# Side-chain swaps in an antibody Fv against a DUF2470 domain-containing protein

The site on this DUF2470 domain-containing protein from Chloroflexota mixes acidic and basic side chains with aromatic and aliphatic ones, spread over strands, loops and a helical segment. A binder must cover the nonpolar surface while compensating the charged groups next to it for the water they lose.

Target sequence: MCTMIAERASIQGSGKTEKAWISIDSCDIYYDHPDHVDSEHAITLSFSNQIDPINSRISLELTPESAKEIITKIKAALSKGDSLER

Starting Fv: VH: QVQLQESGPGLVKPSETLSLTCTVSGGSLLSRDYGLGWIRQPPGKGLEWIGSIYRRGRTNYNPSLKSRVTISVDTSKNQFSLKMNSMTAADTAVYYCARIFIYLNPYNVNIPYELFDYWGQGTLVTVSS VL: QSALTQPPSVSGAPGQRVAISCTGSSANIGAGFGVHWYQQLPRTAPKLLIYGNNIRLSGVPDRFSGSQSGTSASLVITGLQPEDEADYFCQSTESSTGRLVFGTGTKVTVL

Folding the sequences together gives this model.
């Protein structure tokens, strides 16, 4: 059975393209075959702005292990940031 | 900027095979976000989707044309092609290549929108008797 | 059977409002597949005008607007201008096959 695995996060942020910073409000998270990473499967993060999807796409392909490492380090950074506000 | 340009013969004899090539410049050929398609328009008439090609070689064809149509891609040349067998006078049309932008419905990730964001200028193909 | 239905023509004087309907079914527009609109000026290729029901492509005047309800969609041109005289096509996707389907086309005439 070929089922696309996709999750969506509603976010608020900006991302830098080659030309400019763009506003982003959505991230689609795919688990399937990558196009640009030598791995059978990957996590793809596709950031966009739903007001203008054509002009607001930033994408990353990560090995599953790299995705797990980024999750771990994001959690660590947020924890350290909470400590500074106390 | 993305540009698409059709090339191929403008005249085809009945029963022969049409072969067109589209060269894509200034952007991605195929990806999660982009597919490629062929559309035709008989003189004075509406637009008819012929077929599309997507990443990993997946194709989708108009059922009324499927038995005669093959779409393929050559990533090394940034080109994709249309072959249509058994041409008749009814196949006389302007043939367009176009890029497909793909994004998921804002309210349902399971529903992809697909639309043609860049079009070639078109090439008239006449099937002469 | 798979085409989206549009009126063959609509007309208006400069400054007036015209609306172009795009009638689909529960198998395309009604299933949540978006409606996209193309403008085709005489002897030119179509170009994208509105996508995702109501998003204007950059550079498209705000007198063009799109909407979708149920199994139908509409393109509205307010403040009609002579350069708006063109053919307009809607487009969507059929849910069961993934095929891309165009509307029958509407000629807008500016009087």
């Amino acid at each position: 059975m070929c089922t696309m695995i996709a999750e969506r996060a509603s976010i608020q942020g900006s991302g830098k393209t080659e030309k400019a910073w763009i506003s982003i409000d959505s991230c689609d998270i795919y688990y399937d075959h990558p196009d640009h990473v030598d791995s059978e499967h990957a996590i793809t993060l596709s950031f966009s702005n739903q007001i203008d999807p054509i002009n607001s796409r930033i994408s990353l392909e990560l090995t599953p292990e790299s995705a797990k490492e980024i999750i771990t380090k994001i959690k660590a950074a947020l924890s350290k940031g909470d400590s500074l506000e106390r | 900027q993305v540009q698409l340009q059709e090339s191929g013969p403008g005249l085809v004899k009945p029963s022969e095979t049409l072969s067109l090539t589209c060269t894509v410049s200034g952007g991605s050929l195929l990806s999660r976000d982009y597919g490629l398609g062929w559309i035709r328009q008989p003189p004075g008439k509406g637009l008819e989707w012929i077929g599309s090609i997507y990443r990993r070689g997946r194709t989708n064809y108009n059922p009324s044309l499927k038995s005669r149509v093959t779409i393929s891609v050559d990533t090394s040349k940034n080109q994709f092609s249309l072959k249509m067998n058994s041409m008749t006078a009814a196949d006389t049309a302007v043939y367009y290549c176009a890029r497909i932008f793909i994004y998921l419905n804002p309210y349902n990730v399971n529903i992809p929108y697909e639309l043609f964001d860049y079009w070639g200028q078109g090439t008239l193909v006449t099937v002469s008797s | 059977q798979s085409a989206l239905t549009q009126p063959p023509s609509v007309s208006g004087a400069p400054g007036q409002r015209v609306a172009i309907s795009c009638t689909g079914s529960s198998a395309n527009i009604g299933a949540g597949f978006g409606v996209h609109w193309y403008q085709q000026l005489p002897r030119t290729a179509p170009k994208l005008l509105i996508y995702g029901n109501n998003i204007r492509l950059s550079g498209v005047p705000d007198r063009f607007s799109g909407s979708q309800s149920g199994t139908s969609a509409s393109l509205v041109i307010t403040g009609l201008q002579p350069e708006d005289e063109a053919d307009y096509f809607c487009q969507s996707t059929e849910s069961s096959t993934g095929r891309l389907v165009f509307g029958t086309g509407t000629k807008v005439t500016v009087l």

All structures and binding outcomes described here are computed, and none is measured. Numbering runs sequentially along each chain and follows no antibody convention. Each variant is made from the incumbent, the best design so far, and its swaps carry forward only if it improves on that design.

## 1. Heavy-chain R56E

Heavy-chain R56, in CDR-H2, rests against target H33. Its swap to glutamate tends to worsen predicted binding.

The glutamate only grazes H33, and new contacts elsewhere, with target M1 and D52, do not compensate. Charge reversal near target D32 and D35 is a likely cost.

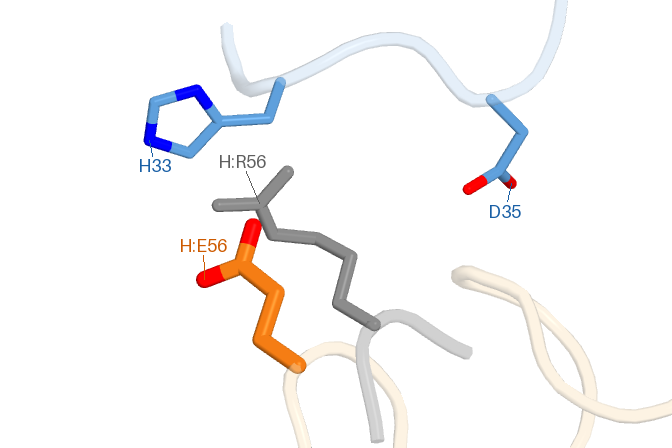
Heavy-chain R56E beside target H33 and D35, with the old side chain gray, the new one orange and target residues blue. These views use one predicted model apiece and draw its polar contacts as dashes; the text counts only contacts that most of the models share.

## 2. Heavy-chain N105S

Heavy-chain N105, in CDR-H3, hydrogen-bonds through its backbone to target R8. The N105S variant's modelled grip is tighter than before, and it becomes the incumbent.

Serine keeps that bond, and neighbouring heavy-chain L104 gains contact with target D28. A smaller side chain may let the loop settle more closely against the strands.

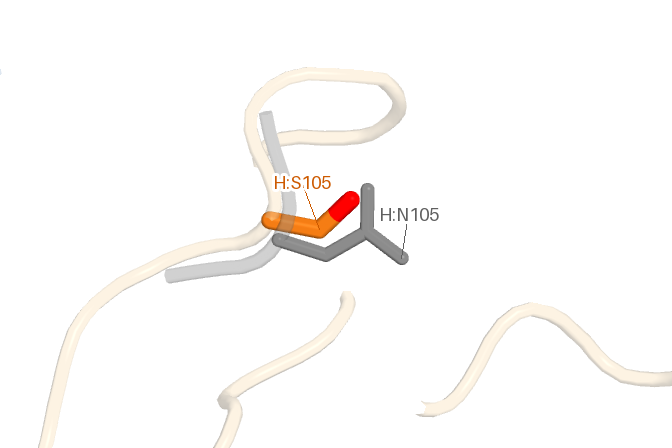
Heavy-chain N105S, with no target residue near enough to be drawn.

## 3. Light-chain Y51E

Light-chain Y51, a framework residue, lies against target P53 and I54 and hydrogen-bonds to target D52 and the I54 backbone. With Y51E, predicted affinity is diminished.

Glutamate still touches P53 and I54 but makes neither hydrogen bond, and heavy-chain D33 loses its packing against target R57. An acid probably suits both the nonpolar patch and the nearby D52 carboxylate poorly.

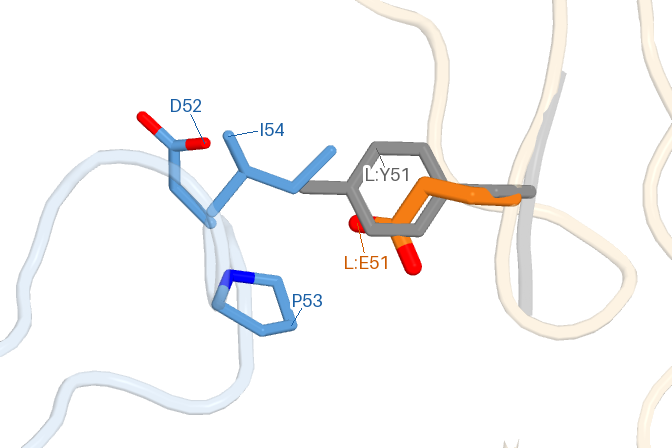
Light-chain Y51E with target D52, P53 and I54.

## 4. Heavy-chain P112R

Heavy-chain P112, in CDR-H3, has no persistent contact with the target. The P112R variant is predicted to be a weaker binder than the incumbent.

Arginine reaches target M4, and heavy-chain R32 gains a salt bridge to target E61. These gains do not explain the result; proline may be needed to hold the loop's shape.

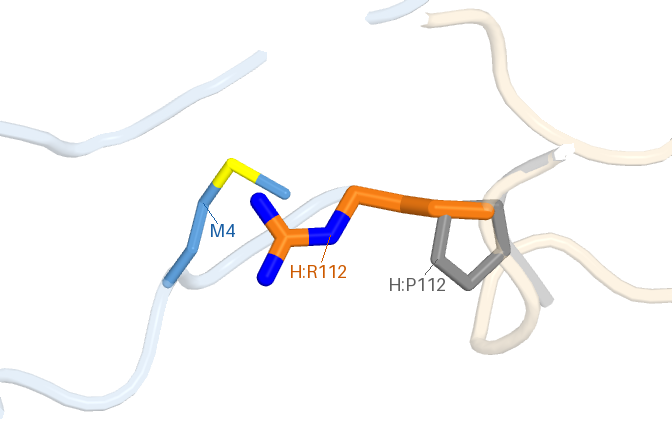
Heavy-chain P112R with target M4.

## 5. Heavy-chain D33N

Heavy-chain D33, in CDR-H1, sits against target R57 and forms a salt bridge with it. Versus the incumbent, D33N is expected to bind about equally well, and it is not adopted.

Asparagine stays against R57 and hydrogen-bonds to it. A neutral polar contact apparently serves as well as the charge pair here.

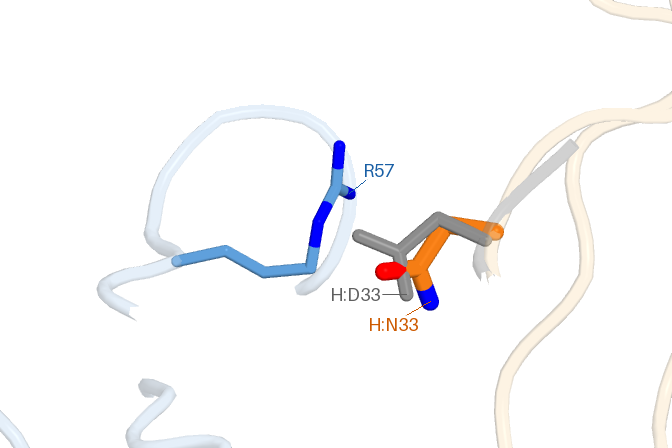
Heavy-chain D33N with target R57.

## 6. Heavy-chain Y103D

Heavy-chain Y103, in CDR-H3, leans on target P53. The swap to aspartate greatly worsens predicted binding.

No reliable bound arrangement emerges, so new contacts cannot be assigned. Replacing an aromatic ring with a short, strongly hydrated acid plausibly removes packing and makes the position costly to bury.

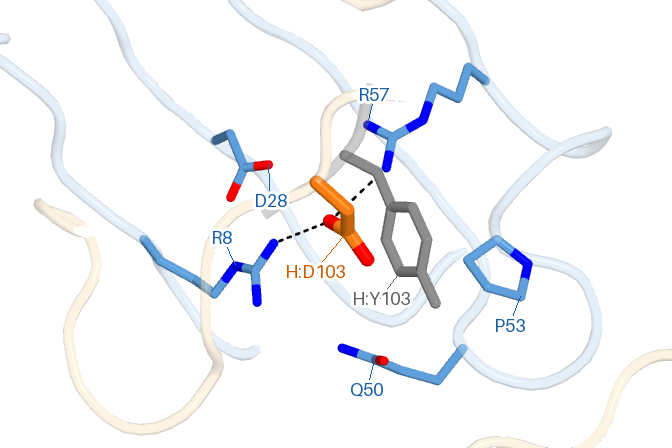
Heavy-chain Y103D with target R8, D28, Q50, P53 and R57.

## 7. Heavy-chain V109P

Heavy-chain V109, in CDR-H3, contacts target R8. The V109P variant's computed grip is looser than the incumbent's.

Proline also contacts R8, so the contacts offer no explanation. Its ring restricts the backbone and removes an amide hydrogen, either of which could disfavor the bound loop conformation.

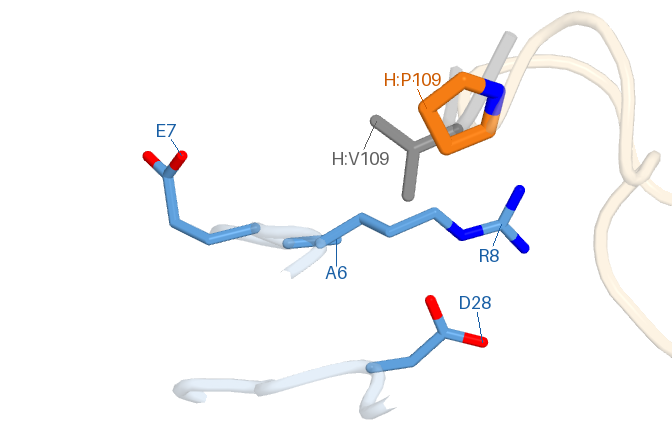
Heavy-chain V109P with target A6, E7, R8 and D28.

## 8. Heavy-chain R32S

Heavy-chain R32, in CDR-H1, lies across target Y30 and T44, hydrogen-bonds to T44 and forms a salt bridge with target D32. With R32S, predicted affinity falls below the incumbent's.

Serine loses these interactions and merely brushes target D35. It is probably too short to reach the strand surface, and it offers D32 no countercharge.

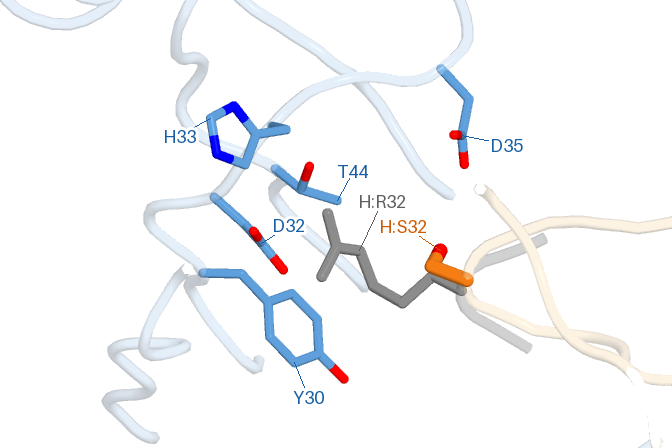
Heavy-chain R32S with target Y30, D32, H33, D35 and T44.

## 9. Heavy-chain R32F

Here phenylalanine replaces the same heavy-chain arginine, the partner of target Y30, D32 and T44. The R32F variant is a weaker predicted binder than the incumbent.

The ring touches those same residues but supplies neither the salt bridge nor the hydrogen bond. Together with R32S, this suggests that the position needs arginine's polar head as well as its reach.

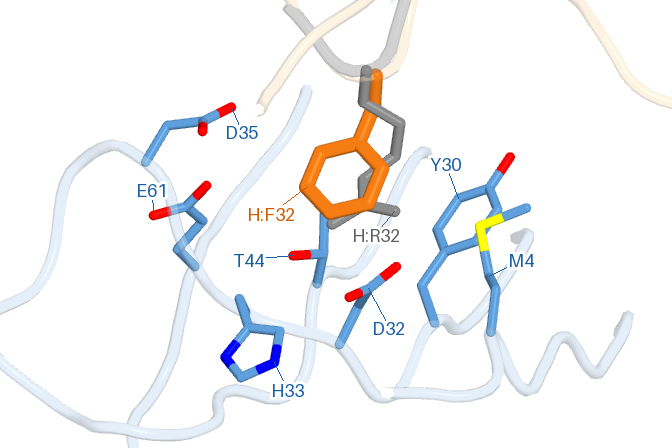
Heavy-chain R32F among target residues including Y30, D32 and T44.

## 10. Heavy-chain Y107R

Heavy-chain Y107, in CDR-H3, makes only glancing contact with target R8. Versus the incumbent, Y107R is modelled to bind about equally well, and tyrosine stays.

Arginine is just as peripheral, although heavy-chain R55 gains packing against target D35. The position probably tolerates the change because neither side chain is much engaged.

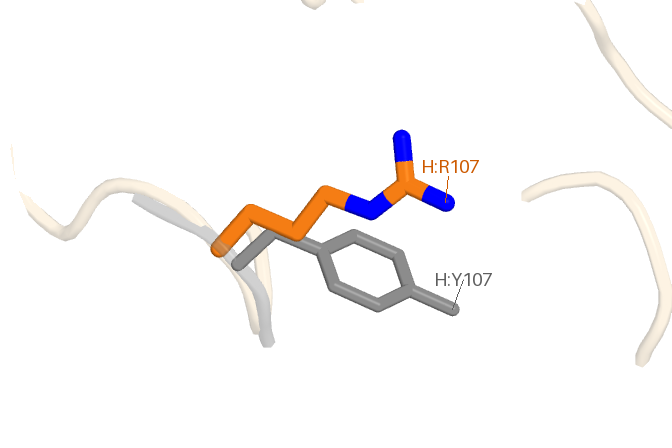
Heavy-chain Y107R, with no target residue near enough to be drawn.

## 11. Heavy-chain S31D/S105T

Heavy-chain S31, in CDR-H1, grazes target D35, while the backbone of heavy-chain S105 hydrogen-bonds to target R8. Together, S31D/S105T greatly worsens predicted binding.

The aspartate contacts target D35 and H36 and hydrogen-bonds to H36. The threonine and heavy-chain L104 both lack the backbone bond to R8, and L104 bonds to target Y30 instead, among other shifts. Threonine's branching may displace the loop, or the new acid may repel D35; this variant cannot separate the effects.

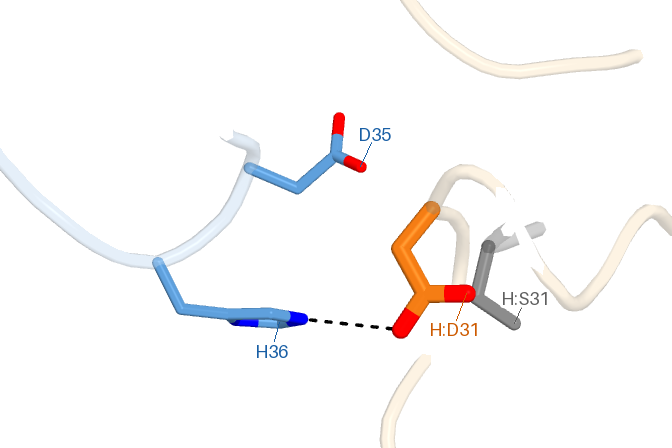
Heavy-chain S31D with target D35 and H36.

## 12. Heavy-chain F101V

Heavy-chain F101, in CDR-H3, touches target P53, I54 and R57. The F101V variant's predicted grip is tighter than before, and the swap joins N105S in the incumbent.

Valine touches only I54, but heavy-chain I102 gains a backbone hydrogen bond to R57 and heavy-chain Y103 now reaches I54. Removing bulk seems to let the neighbours fit better, outweighing the contacts the ring provides.

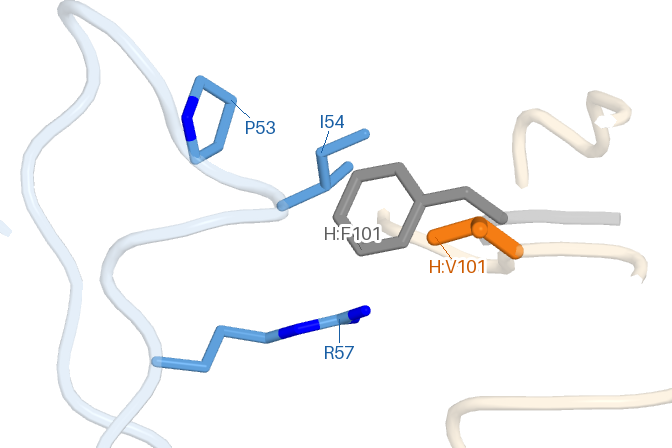
Heavy-chain F101V with target P53, I54 and R57.

## 13. Heavy-chain V109D/light-chain L57Q

Heavy-chain V109 now rests on target A6 and R8, and light-chain L57, in CDR-L2, skims target N55. With V109D/L57Q, computed affinity is diminished.

The glutamine hydrogen-bonds to N55. The aspartate touches R8 without forming a salt bridge and loses A6, while heavy-chain P106 loses its backbone bond to R8. Disturbance around R8 is a plausible cause, though neither swap is tested alone.

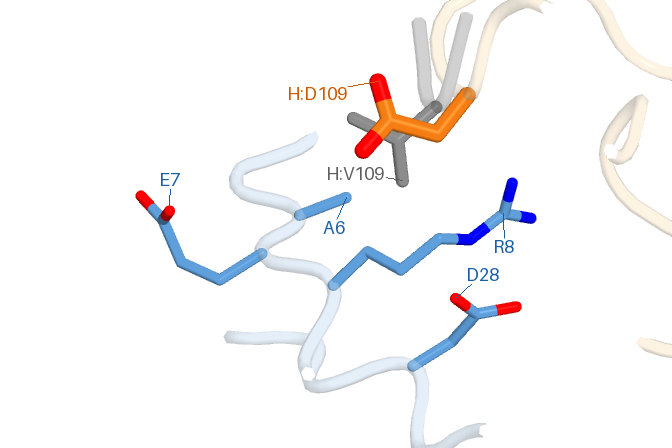
Heavy-chain V109D with target A6, E7, R8 and D28.

## 14. Heavy-chain Y34W/L115F

Heavy-chain Y34 (CDR-H1) and L115 (CDR-H3) lightly touch target R57 and I54, respectively. The Y34W/L115F variant is predicted to be a far weaker binder than the incumbent.

Phenylalanine settles against I54, tryptophan remains marginal, and contacts appear elsewhere with target M4, E7 and E61. However, hydrogen bonds disappear between heavy-chain R32 and target D35, heavy-chain P106 and target R8, and light-chain Y51 and target D52. The combined bulk may shift the whole Fv, with each swap's share unknown.

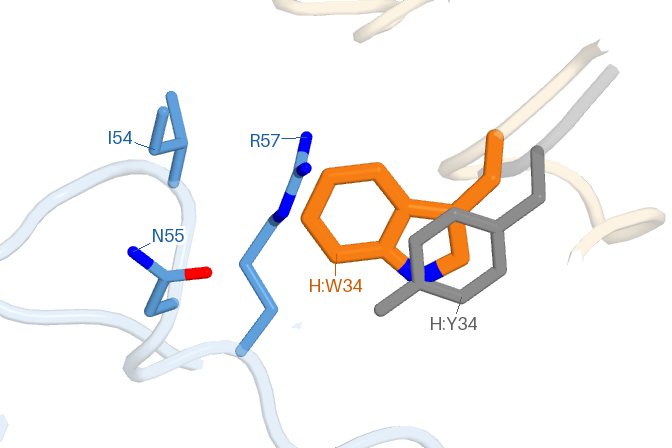
Heavy-chain Y34W with target I54, N55 and R57.

## 15. Heavy-chain V109P in the F101V background

Proline again replaces heavy-chain V109, which in this incumbent contacts both target A6 and R8. The swap tends to worsen modelled binding.

Proline keeps R8 but loses A6. Because it also fares worse in variant 7, where no A6 contact is at stake, backbone restriction is the likelier common cause.

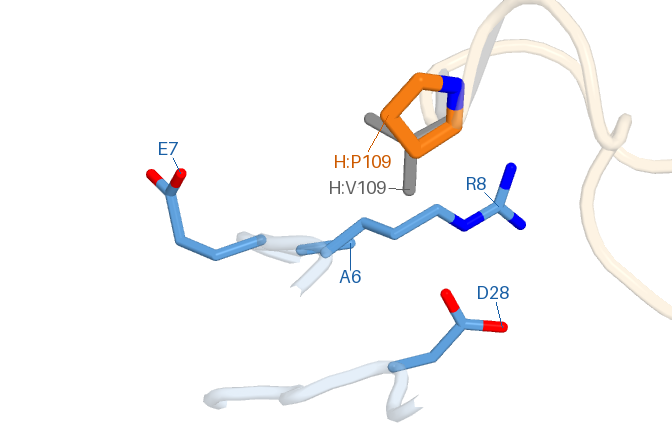
Heavy-chain V109P beside target A6, E7, R8 and D28.

## 16. Heavy-chain Y103G

Heavy-chain Y103 now covers both target P53 and I54. The Y103G variant's predicted grip is looser than before.

Glycine only skirts target R57, and heavy-chain L104 loses its backbone bond to target R8, although heavy-chain R32 gains a bond to the target H33 backbone. As with Y103D, losing the ring probably removes useful packing, and glycine may also loosen the loop.

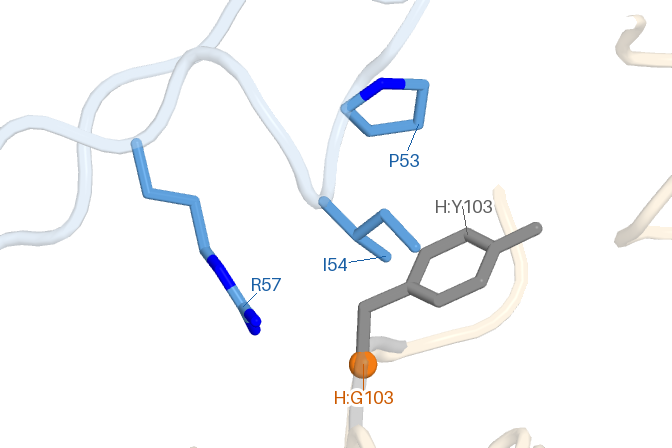
Heavy-chain Y103G with target P53, I54 and R57.

## 17. Heavy-chain S105N

This swap restores the starting residue at heavy-chain S105, whose backbone hydrogen-bonds to target R8. Predicted affinity is greatly diminished versus the incumbent.

Asparagine scarcely reaches R8, and heavy-chain L104 loses both its bond to R8 and its contact with target D28. New contacts from heavy-chain Y103 and P106 do not compensate. The result supports a preference for a small side chain, and since asparagine does hold R8 in the starting design, F101V may have made the position less forgiving.

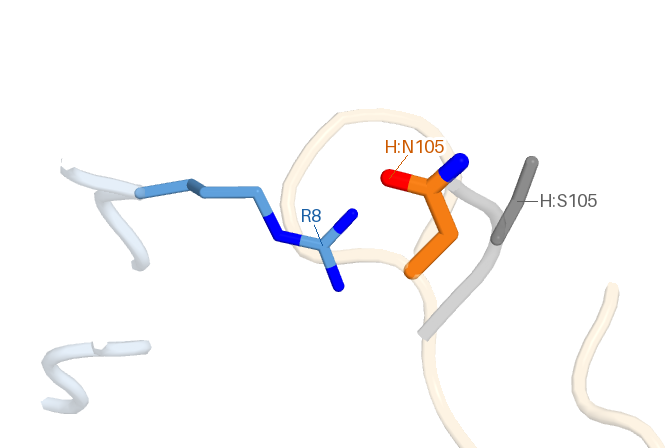
Heavy-chain S105N with target R8.

## 18. Heavy-chain D33W/light-chain F33G

Heavy-chain D33 forms a salt bridge with target R57, whereas light-chain F33, in CDR-L1, has no lasting target contact. Versus the incumbent, D33W/F33G is predicted to bind better, and both swaps are kept.

Tryptophan gives up the salt bridge but spans target Y30, S46 and R57, and heavy-chain R32 gains a hydrogen bond to the target H33 backbone. The glycine remains unengaged. Broader packing is a plausible explanation, and D33N suggests the charge is dispensable, but neither swap can be credited separately.

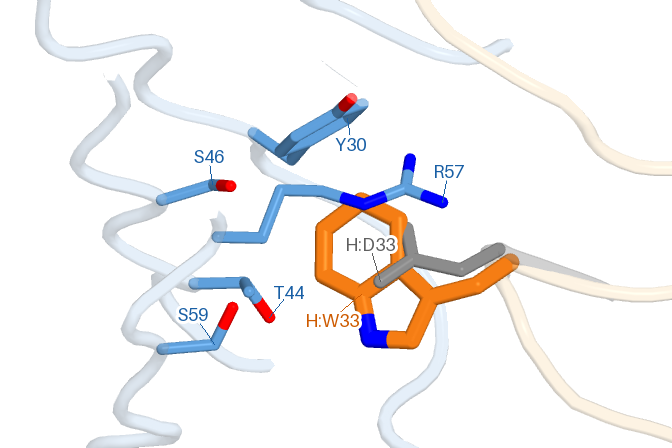
Heavy-chain D33W with target Y30, T44, S46, R57 and S59.

## The resulting design

The best design carries heavy-chain D33W/F101V/N105S and light-chain F33G. It is predicted to bind far better than the starting Fv, and its interface is modelled with confidence.

Final Fv: VH: QVQLQESGPGLVKPSETLSLTCTVSGGSLLSRWYGLGWIRQPPGKGLEWIGSIYRRGRTNYNPSLKSRVTISVDTSKNQFSLKMNSMTAADTAVYYCARIVIYLSPYNVNIPYELFDYWGQGTLVTVSS VL: QSALTQPPSVSGAPGQRVAISCTGSSANIGAGGGVHWYQQLPRTAPKLLIYGNNIRLSGVPDRFSGSQSGTSASLVITGLQPEDEADYFCQSTESSTGRLVFGTGTKVTVL

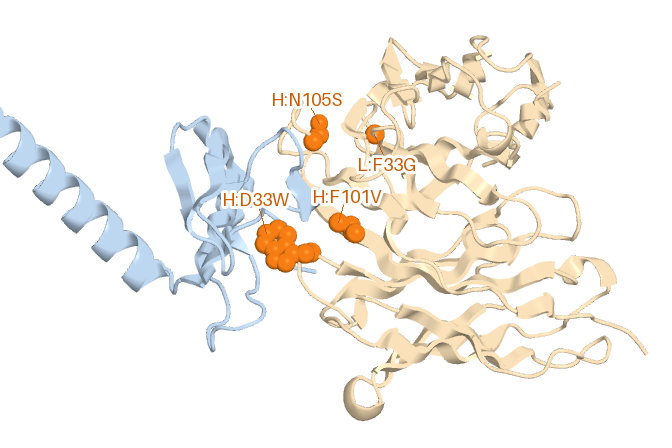
The final complex, with the target pale blue, the binder pale orange and side chains that differ from the start as orange spheres.

## What the predictions favor

Near target D32 and D35, the predictions favor long, basic side chains. Heavy-chain R32 combines packing, a salt bridge and hydrogen bonds, and neither serine nor phenylalanine matches it. Heavy-chain R55, never swapped, pairs with both acids, and heavy-chain position 56 prefers arginine to glutamate.

At target P53 and I54, they favor aromatic rings at light-chain Y51 and heavy-chain Y103, with a compact valine at heavy-chain 101. Target R57 does not appear to require an acidic partner: tryptophan at heavy-chain 33 is favored, at least alongside light-chain G33.

Target R8 is held by the backbone of heavy-chain residues 104 to 106, so loop shape appears to matter most there. The favored heavy-chain residues are a small serine at 105, valine at 109 and proline at 112.

The predictions argue against acids on the P53/I54 patch, proline at heavy-chain 109, and enlarging heavy-chain 34 and 115 together. They also disfavor gaining new contacts at the expense of the backbone hydrogen bonds to target R8, since every variant seen to lose one of those bonds is predicted to bind worse.